# Designing a nanobody against a Halobacteriales universal stress protein

An arginine ends the chain of this universal stress protein from Halobacteriales, offering a binder both a positive charge and backbone to pair with. The site also takes in the preceding strand, a helix bearing leucines and a nearby loop.

Target sequence: MKLLVGIDRSNRTKAVLETAIERATAMGDEITVAVVETDNGPPTDLLEQEVREFFSERSVDVSIRSLTGHAGSQLVELAEREEFDRVIIDGGRRSPLGKIQLADIAEFVLLNATMTVTLVR

Starting nanobody: QVQLQESGGGLVQPGGSLRLSCAASGLTFSDYLFGWFRQAPGKEREFVAMILVVDGSTDYADSVKGRFTISRDNGKNTVYLQMDSLKPEDTAVYYCAARLVELGPDTIDIVGNSWGQGTQVTVSS

Co-folded model of the target and the binder:
């Protein structure tokens, strides 16, 4: 299978990438990472550097893309155009009232993606 | 087989109200994320509202916030869209969609993409 991993925040990069590697190793899947610019997120150059360091430390080759513009729509469009089987993104956390509060990019991807979406908790 | 059946559409005057229903079968209702979408003639399908059944979390398109309310009745395996203060711009075929939510220890998987056949809403004087 082809896995597309969306990375939009530094503090969650390792957790999301570890989940992606676990699934890819179990199934022999290919991983592509898209670093995604958001209005209040870190620059894509910093995210890309973190991704390269993560895979370099593990001696794993990876394809890295940098997406700009409307982050969620660019991620979904890439996933559909290149026929990825799964999109993996950070899912956010529960609210103080115990409800699940999704990250903005996750809400867009959930509603618009046609393939399986994995949210990392 | 997941099956979704919308109902409750019709003709209504501007400022009026309608309640759409999406009856679901062939599923464990609490495991699903439901959404309402609409498509006007000559336009692309657009998101209206969503609900995560397990905890009742909702989200809405900006164009309907404050006027539309999505809700669920777990006993009837049914999702509702209460539409108030209807405008001619709300005229469309409204579709219910459902995706399976699979909870893991560290992940949530959103799987599948089931759609109903749609119900027509017409807002006209």
């Amino acid at each position: 299978m082809k896995l597309l991993v969306g990375i939009d925040r530094s503090n969650r990069t390792k957790a999301v990438l570890e989940t992606a590697i676990e699934r890819a190793t179990a199934m022999g899947d290919e991983i592509t990472v898209a670093v995604v610019e958001t209005d209040n997120g870190p620059p894509t150059d910093l995210l890309e550097q973190e991704v390269r360091e993560f895979f370099s430390e593990r001696s794993v080759d990876v394809s890295i893309r940098s997406l700009t513009g409307h982050a969620g729509s660019q991620l979904v469009e890439l996933a559909e155009r290149e026929e990825f089987d799964r999109v993996i993104i950070d899912g956010g956390r529960r609210s103080p009232l115990g409800k699940i509060q999704l990250a903005d990019i996750a809400e867009f991807v959930l509603l618009n993606a046609t393939m399986t979406v994995t949210l990392v908790r | 087989q997941v099956q979704l059946q919308e109902s409750g559409g019709g003709l209504v005057q501007p400022g009026g109200s309608l309640r759409l229903s999406c009856a679901a079968s062939g599923l464990t209702f609490s495991d699903y994320l439901f959404g309402w979408f609409r498509q006007a003639p000559g336009k692309e399908r657009e998101f209206v509202a969503m609900i995560l059944v397990v905890d009742g979390s909702t989200d809405y398109a900006d164009s309907v916030k404050g006027r539309f309310t999505i809700s669920r009745d777990n006993g009837k395996n049914t999702v509702y869209l209460q539409m108030d203060s209807l405008k001619p711009e709300d005229t469309a075929v409204y579709y219910c969609a459902a995706r399976l939510v699979e909870l893991g220890p560290d992940t949530i998987d959103i799987v599948g993409n089931s759609w109903g056949q749609g119900t027509q809403v017409t807002v006209s004087s």

The structures and binding effects described here are all computed predictions, not laboratory measurements. Residues are numbered sequentially along each chain, without an antibody numbering scheme.

At the start, the binder's CDR3 loop runs alongside the target's terminal strand, with binder D106, I108 and I110 pairing backbone to backbone with target R121, L119 and V117. CDR2 meets the target loop at I100, and the framework touches the target helix at L111. Each mutant is built on and compared with the working design, the best one so far.

Mutant 1. R to F at position 99 replaces a CDR3 arginine that hydrogen bonds to the backbone of target L110, A113 and M115. The mutation is predicted to be beneficial and is kept. The phenylalanine rests against target L110, and the pose shifts so that framework R45 and W115 meet target L111 while binder M50 leaves it. Covering these leucines probably outweighs the lost hydrogen bonds.

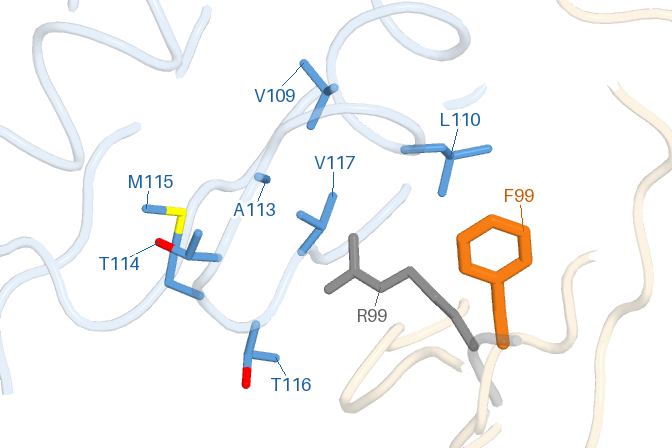
R to F at position 99, with the old side chain gray, the new one orange and target residues, including L110, A113 and M115, blue. Throughout, dashed lines are the polar contacts of just the one model drawn; the discussion ignores those that don't recur across predictions.

Mutant 2. D to E at position 55 lengthens a CDR2 acid that now only grazes target R121. This is predicted to boost binding and joins the working design. The glutamate forms salt bridges with target R94 and R121, apparently because one extra methylene brings its charge within reach.

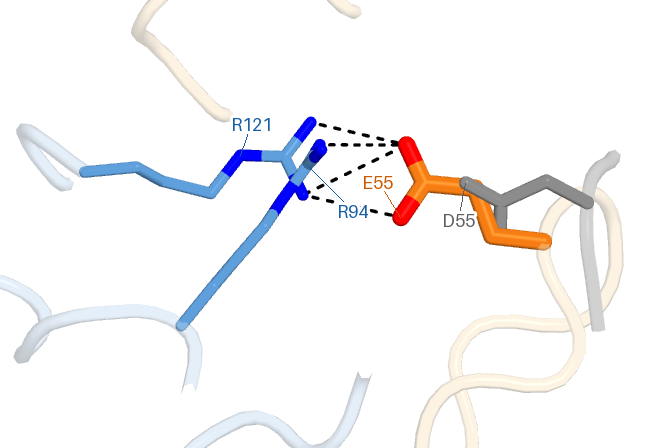
D to E at position 55, with target R94 and R121.

Mutant 3. T to Y at position 58 enlarges a CDR2 residue whose backbone pairs with target I100. The predicted effect is neutral, so threonine stays. Tyrosine preserves that bond, adds another to the backbone of target G98 and lies against G98 and K99. Extra contact with a loop need not mean a better design.

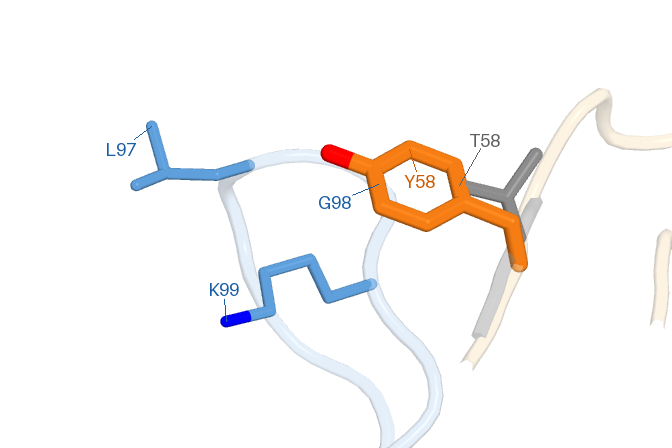
T to Y at position 58, with target L97, G98 and K99.

Mutant 4. D to V at position 109 removes a CDR3 acid that forms salt bridges with target R23 and R86 and a hydrogen bond with target T118. The mutation is predicted to be deleterious and is dropped. Valine touches T118 but makes none of those polar interactions, and binder T107 loses its hydrogen bond to target R23. This spot seems to need a polar group.

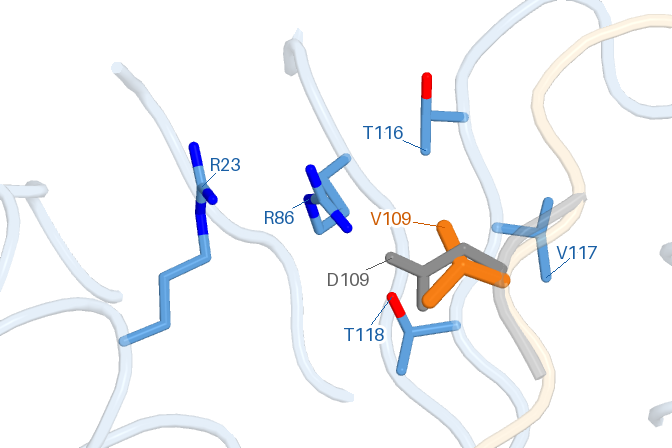
D to V at position 109, with target R23, R86 and T118.

Mutant 5. This combines D to L at position 59, D to P at position 106 and V to L at position 111. In CDR2, D59 touches target I100 and Q101 and bonds to the backbone of target L102, close to the like charge of target E107. In CDR3, D106 pairs with target R121, and V111 brushes target T116. The set is predicted to diminish binding and is discarded. Binder L59 has no stable contact, while the other two keep theirs. Lost loop contacts or proline's rigidity could be responsible.

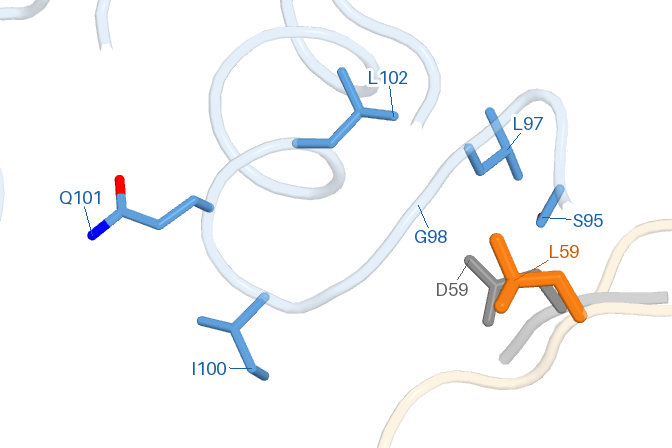
D to L at position 59, with target I100, Q101 and L102.

Mutant 6. E to G at position 55 deletes the side chain bridging target R94 and R121. Predicted binding diminishes, and glutamate is retained. Glycine makes no lasting contact with the target, which supports the idea that the salt bridges are useful.

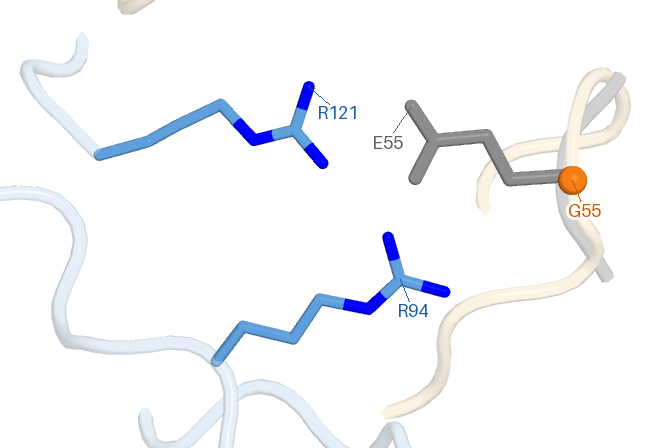
E to G at position 55, with target R94 and R121.

Mutant 7. D to G at position 106 strips the side chain from the residue paired with target R121. This is predicted to be neutral and is not adopted. The backbone hydrogen bond survives, suggesting that the aspartate side chain contributes little.

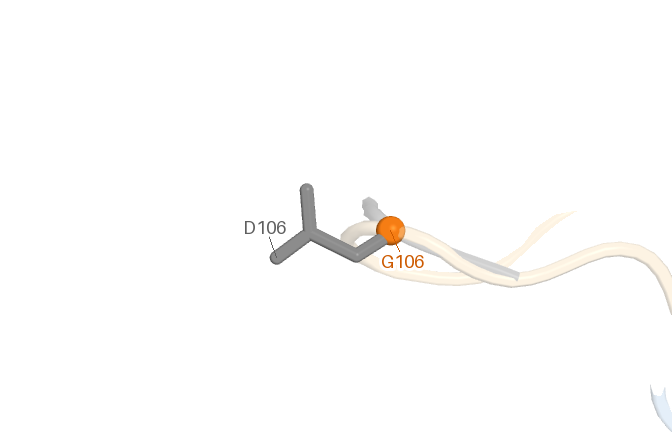
D to G at position 106, with no target residue near enough to be drawn.

Mutant 8. D to I at position 109 puts a branched hydrocarbon where the acid engages target R23, R86 and T118. It is predicted to be strongly deleterious, so aspartate remains. Like valine, isoleucine merely leans on T118, and the bond from binder T107 to target R23 disappears. The likely cost is polar target groups left without partners.

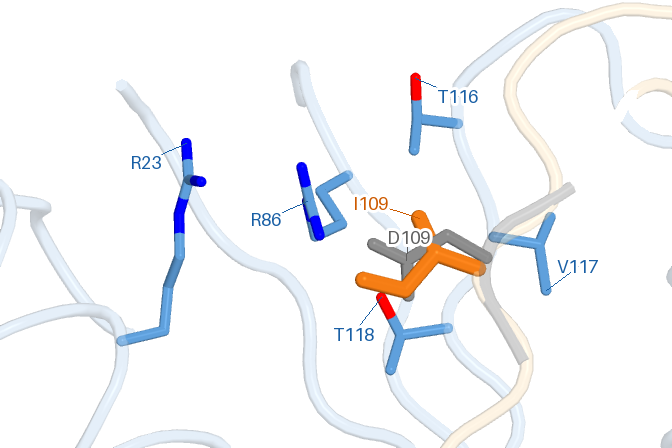
D to I at position 109, with target R23, R86 and T118.

Mutant 9. D to G at position 109 takes away that same partner of target R23, R86 and T118 without adding bulk. Binding is predicted to diminish sharply, and the mutant is set aside. Glycine scarcely reaches target V117 and T118, and binder T107 again releases target R23. Crowding alone therefore seems unlikely to explain the losses here.

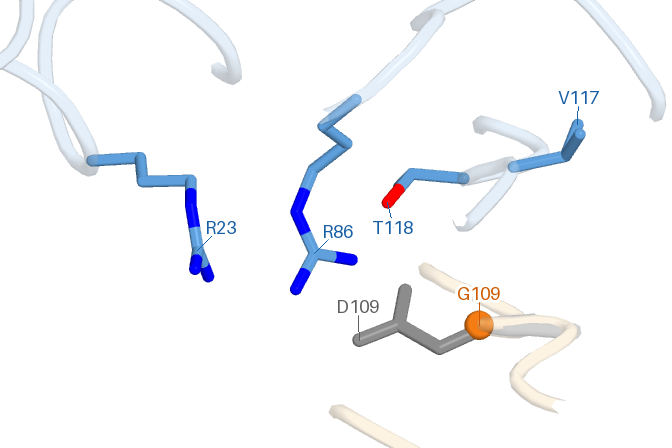
D to G at position 109, with target R23, R86, V117 and T118.

Mutant 10. T to Y at position 58 comes with V to I at position 111 and N to R at position 113. Binder T58 pairs with target I100, while V111 and N113 in CDR3 lightly touch target T116 and A113, respectively. The combination is predicted to boost binding, and all three carry forward. Binder R113 hydrogen bonds to the backbone of target A113 and M115 and rests on target T114. Binder Y58 meets target K99, binder I111 stays peripheral, and framework F37 gains contact with target L110. The arginine is a plausible contributor, since it reclaims backbone partners once held by binder R99, but no mutant isolates it.

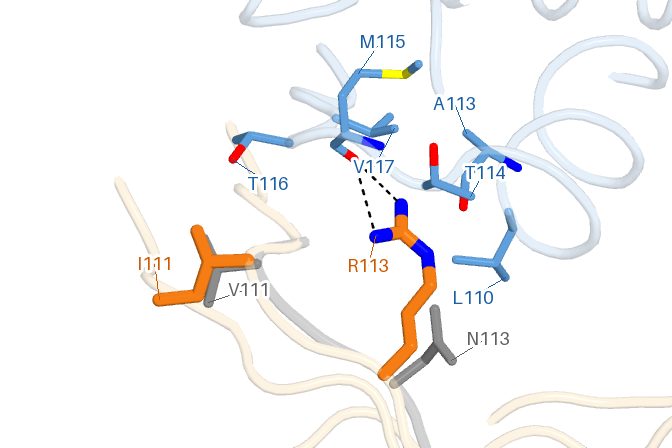
N to R at position 113 and V to I at position 111, with target A113, T114, M115 and T116.

Mutant 11. D to W at position 106 places a large ring on the residue that pairs with target R121. The prediction is neutral, leaving the working design unchanged. As with glycine, the backbone bond persists, so the side chain probably has little role in the interface.

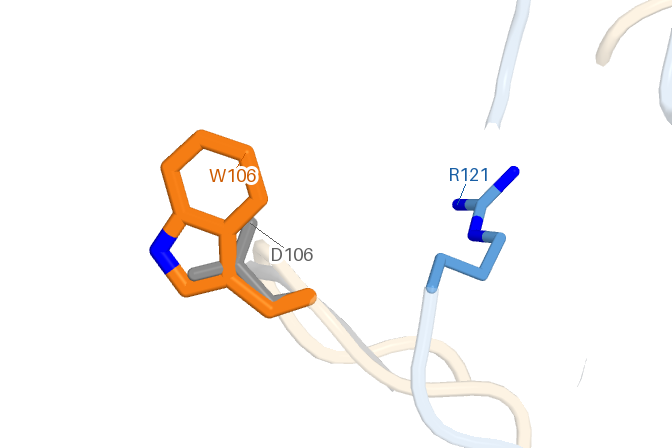
D to W at position 106, with target R121.

Mutant 12. D to T at position 109 swaps the acid facing target R23, R86 and T118 for a small alcohol. The mutation is predicted to be neutral and is not kept. The salt bridges vanish, as does the bond from binder T107 to target R23, but threonine still hydrogen bonds to T118. Similarly shaped valine cannot, so this bond may matter more than the charge. A new bond from binder R113 to the backbone of target T114 may also compensate.

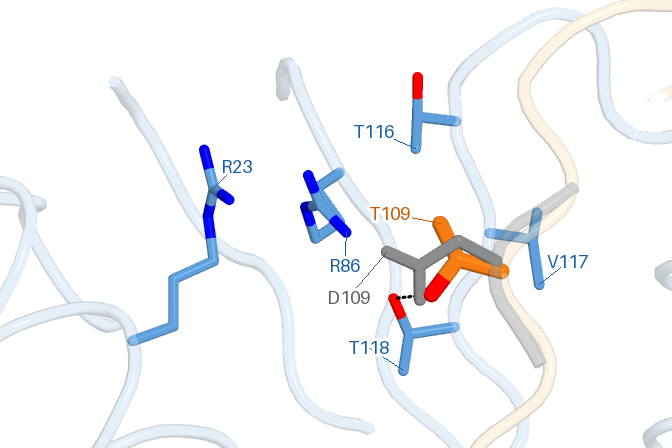
D to T at position 109, with target R23, R86 and T118.

Mutant 13. The mutations are E to D at position 55, P to D at position 105 and I to E at position 108. Binder E55 forms a salt bridge with target R121. In CDR3, P105 has no regular partner, and I108 pairs with target L119 while lying against R121. Together they are predicted to be strongly deleterious, and none is kept. Yet binder D55 bridges to target R94, and binder E108 bridges to R94 and R121 with its backbone bond intact. Clustering acids and losing a hydrophobic side chain may cost more than these salt bridges return.

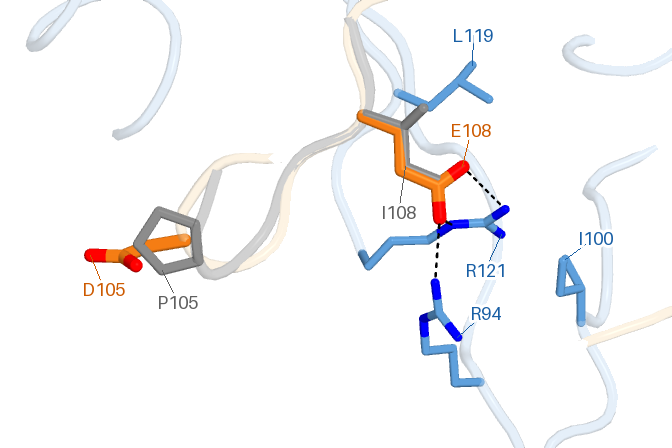
I to E at position 108 and P to D at position 105, with target R94, L119 and R121.

Mutant 14. L to I at position 33 accompanies S to D at position 57 and I to A at position 110. L33 in CDR1 grazes target L110, S57 in CDR2 touches target I100, and I110 in CDR3 nestles against target L110 and L119. The trio is predicted to diminish binding and is dropped. Binder I33 loses touch, D57 gains a salt bridge to target R94, and binder A110 retains only its backbone bond to target V117. Lost hydrophobic packing is a reasonable suspect, though it is not tested alone.

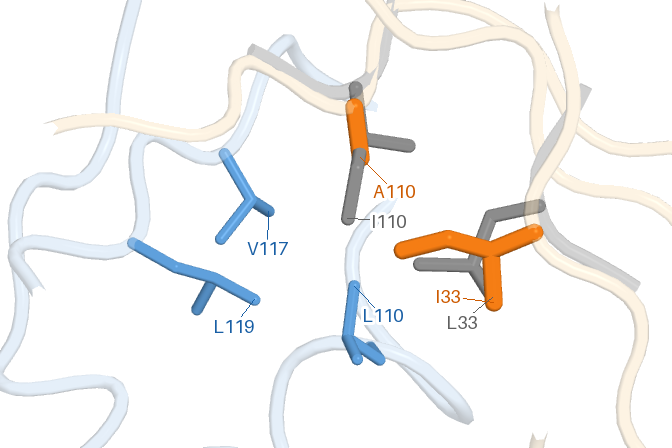
I to A at position 110 and L to I at position 33, with target L110, V117 and L119.

Mutant 15. D to Y at position 109 brings an aromatic ring to where the acid meets target R23, R86 and T118. A strongly deleterious effect is predicted, so aspartate stays. Tyrosine contacts T118 without hydrogen bonding to it, and the salt bridges are gone. Its hydroxyl presumably sits too far out to act like threonine's.

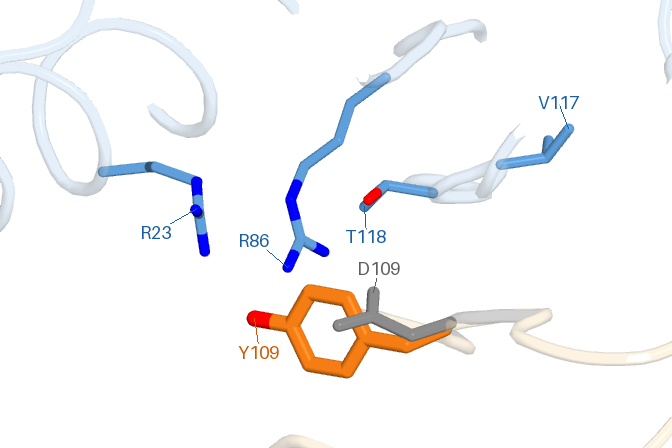
D to Y at position 109, with target R23, R86 and T118.

Mutant 16. This joins L to N at position 52, Y to G at position 58 and F to P at position 99. L52 in CDR2 skims target R121, binder Y58 touches target K99, and binder F99 sits on target L110. The set is predicted to diminish binding greatly and is rejected. In a shifted pose, binder N52 hydrogen bonds to target E107, the glycine loses contact and the proline meets target L111. Framework F37, R45 and F47 each lose a target leucine contact, suggesting that the hydrophobic face is less well seated.

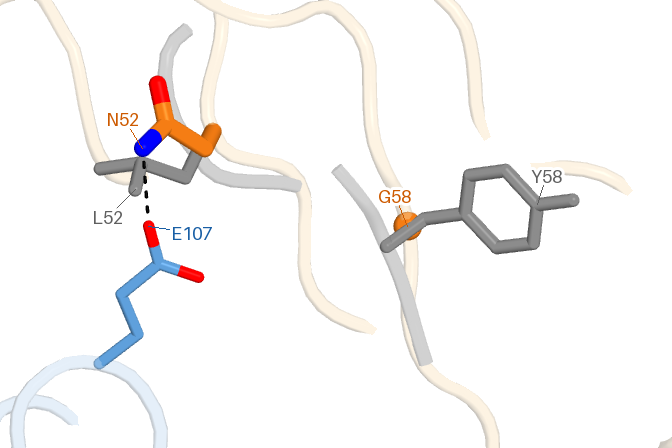
Y to G at position 58 and L to N at position 52, with target E107 and the old binder overlaid on the new pose.

Mutant 17. D to G at position 59 removes an acid that lies along target I100, Q101 and L102, bonding to the L102 backbone near target E107. This is predicted to be neutral, and the working design stands. Glycine only brushes I100. Relief from repulsion by E107 may offset the lost contacts, and the result cautions against blaming mutant 5 on those contacts alone.

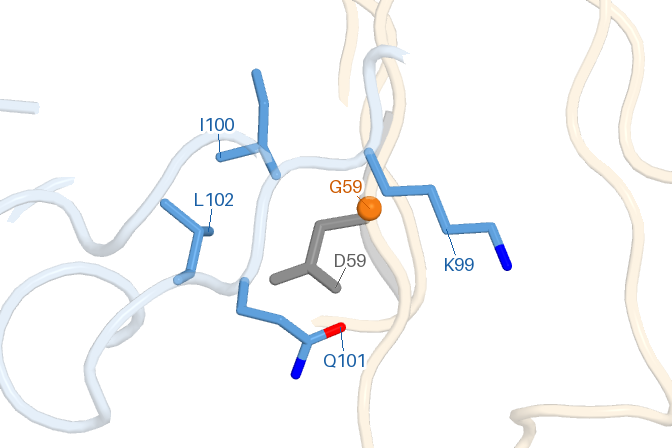
D to G at position 59, with target I100, Q101 and L102.

Mutant 18. D to E at position 59 is combined with T to I at position 107 and I to T at position 108. Binder D59 holds the target loop at I100 to L102, T107 in CDR3 bonds to target R23 and touches T118, and binder I108 lies against target R121. The mutant is predicted to be strongly deleterious and is not kept. Binder E59 lacks the hydrogen bond to target L102. Binder I107 gives up target R23 while gaining V120 and a backbone bond to R121, and binder T108 keeps only its backbone pairing. Binder F37 and F99 also leave target L110, so the cost may be spread across several positions.

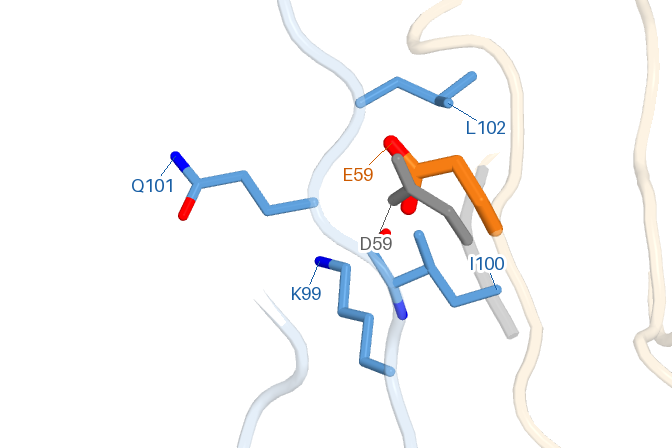
D to E at position 59, with target I100, Q101 and L102.

The best design overall is mutant 10, which has a confidently modelled interface and is predicted to bind far better than the start. It carries D to E at position 55, T to Y at position 58, R to F at position 99, V to I at position 111 and N to R at position 113.

Final nanobody: QVQLQESGGGLVQPGGSLRLSCAASGLTFSDYLFGWFRQAPGKEREFVAMILVVEGSYDYADSVKGRFTISRDNGKNTVYLQMDSLKPEDTAVYYCAAFLVELGPDTIDIIGRSWGQGTQVTVSS

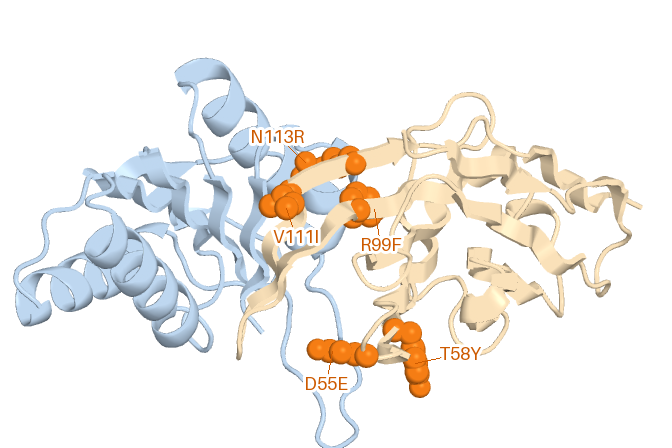
The final complex, with the target pale blue, the binder pale orange and side chains that differ from the start as orange spheres.

For this target, the predictions favor a CDR3 that pairs with the terminal strand through the backbone of binder positions 106, 108 and 110. Position 106 tolerates very different side chains, while isoleucine looks preferable at 108 and 110, judging only from combined mutations. Between them, position 109 needs a short polar side chain, aspartate or threonine, that can hydrogen bond to target T118.

Around that strand, the predictions favor phenylalanine at binder position 99, working with the framework to cover target L110 and L111, and glutamate at binder position 55 to reach target R121. Arginine at binder position 113 probably helps by bonding to the target backbone. Avoid hydrophobic or aromatic residues at binder position 109 and glycine at 55 or 109, and be wary of combinations that add polar contacts at the expense of hydrophobic packing.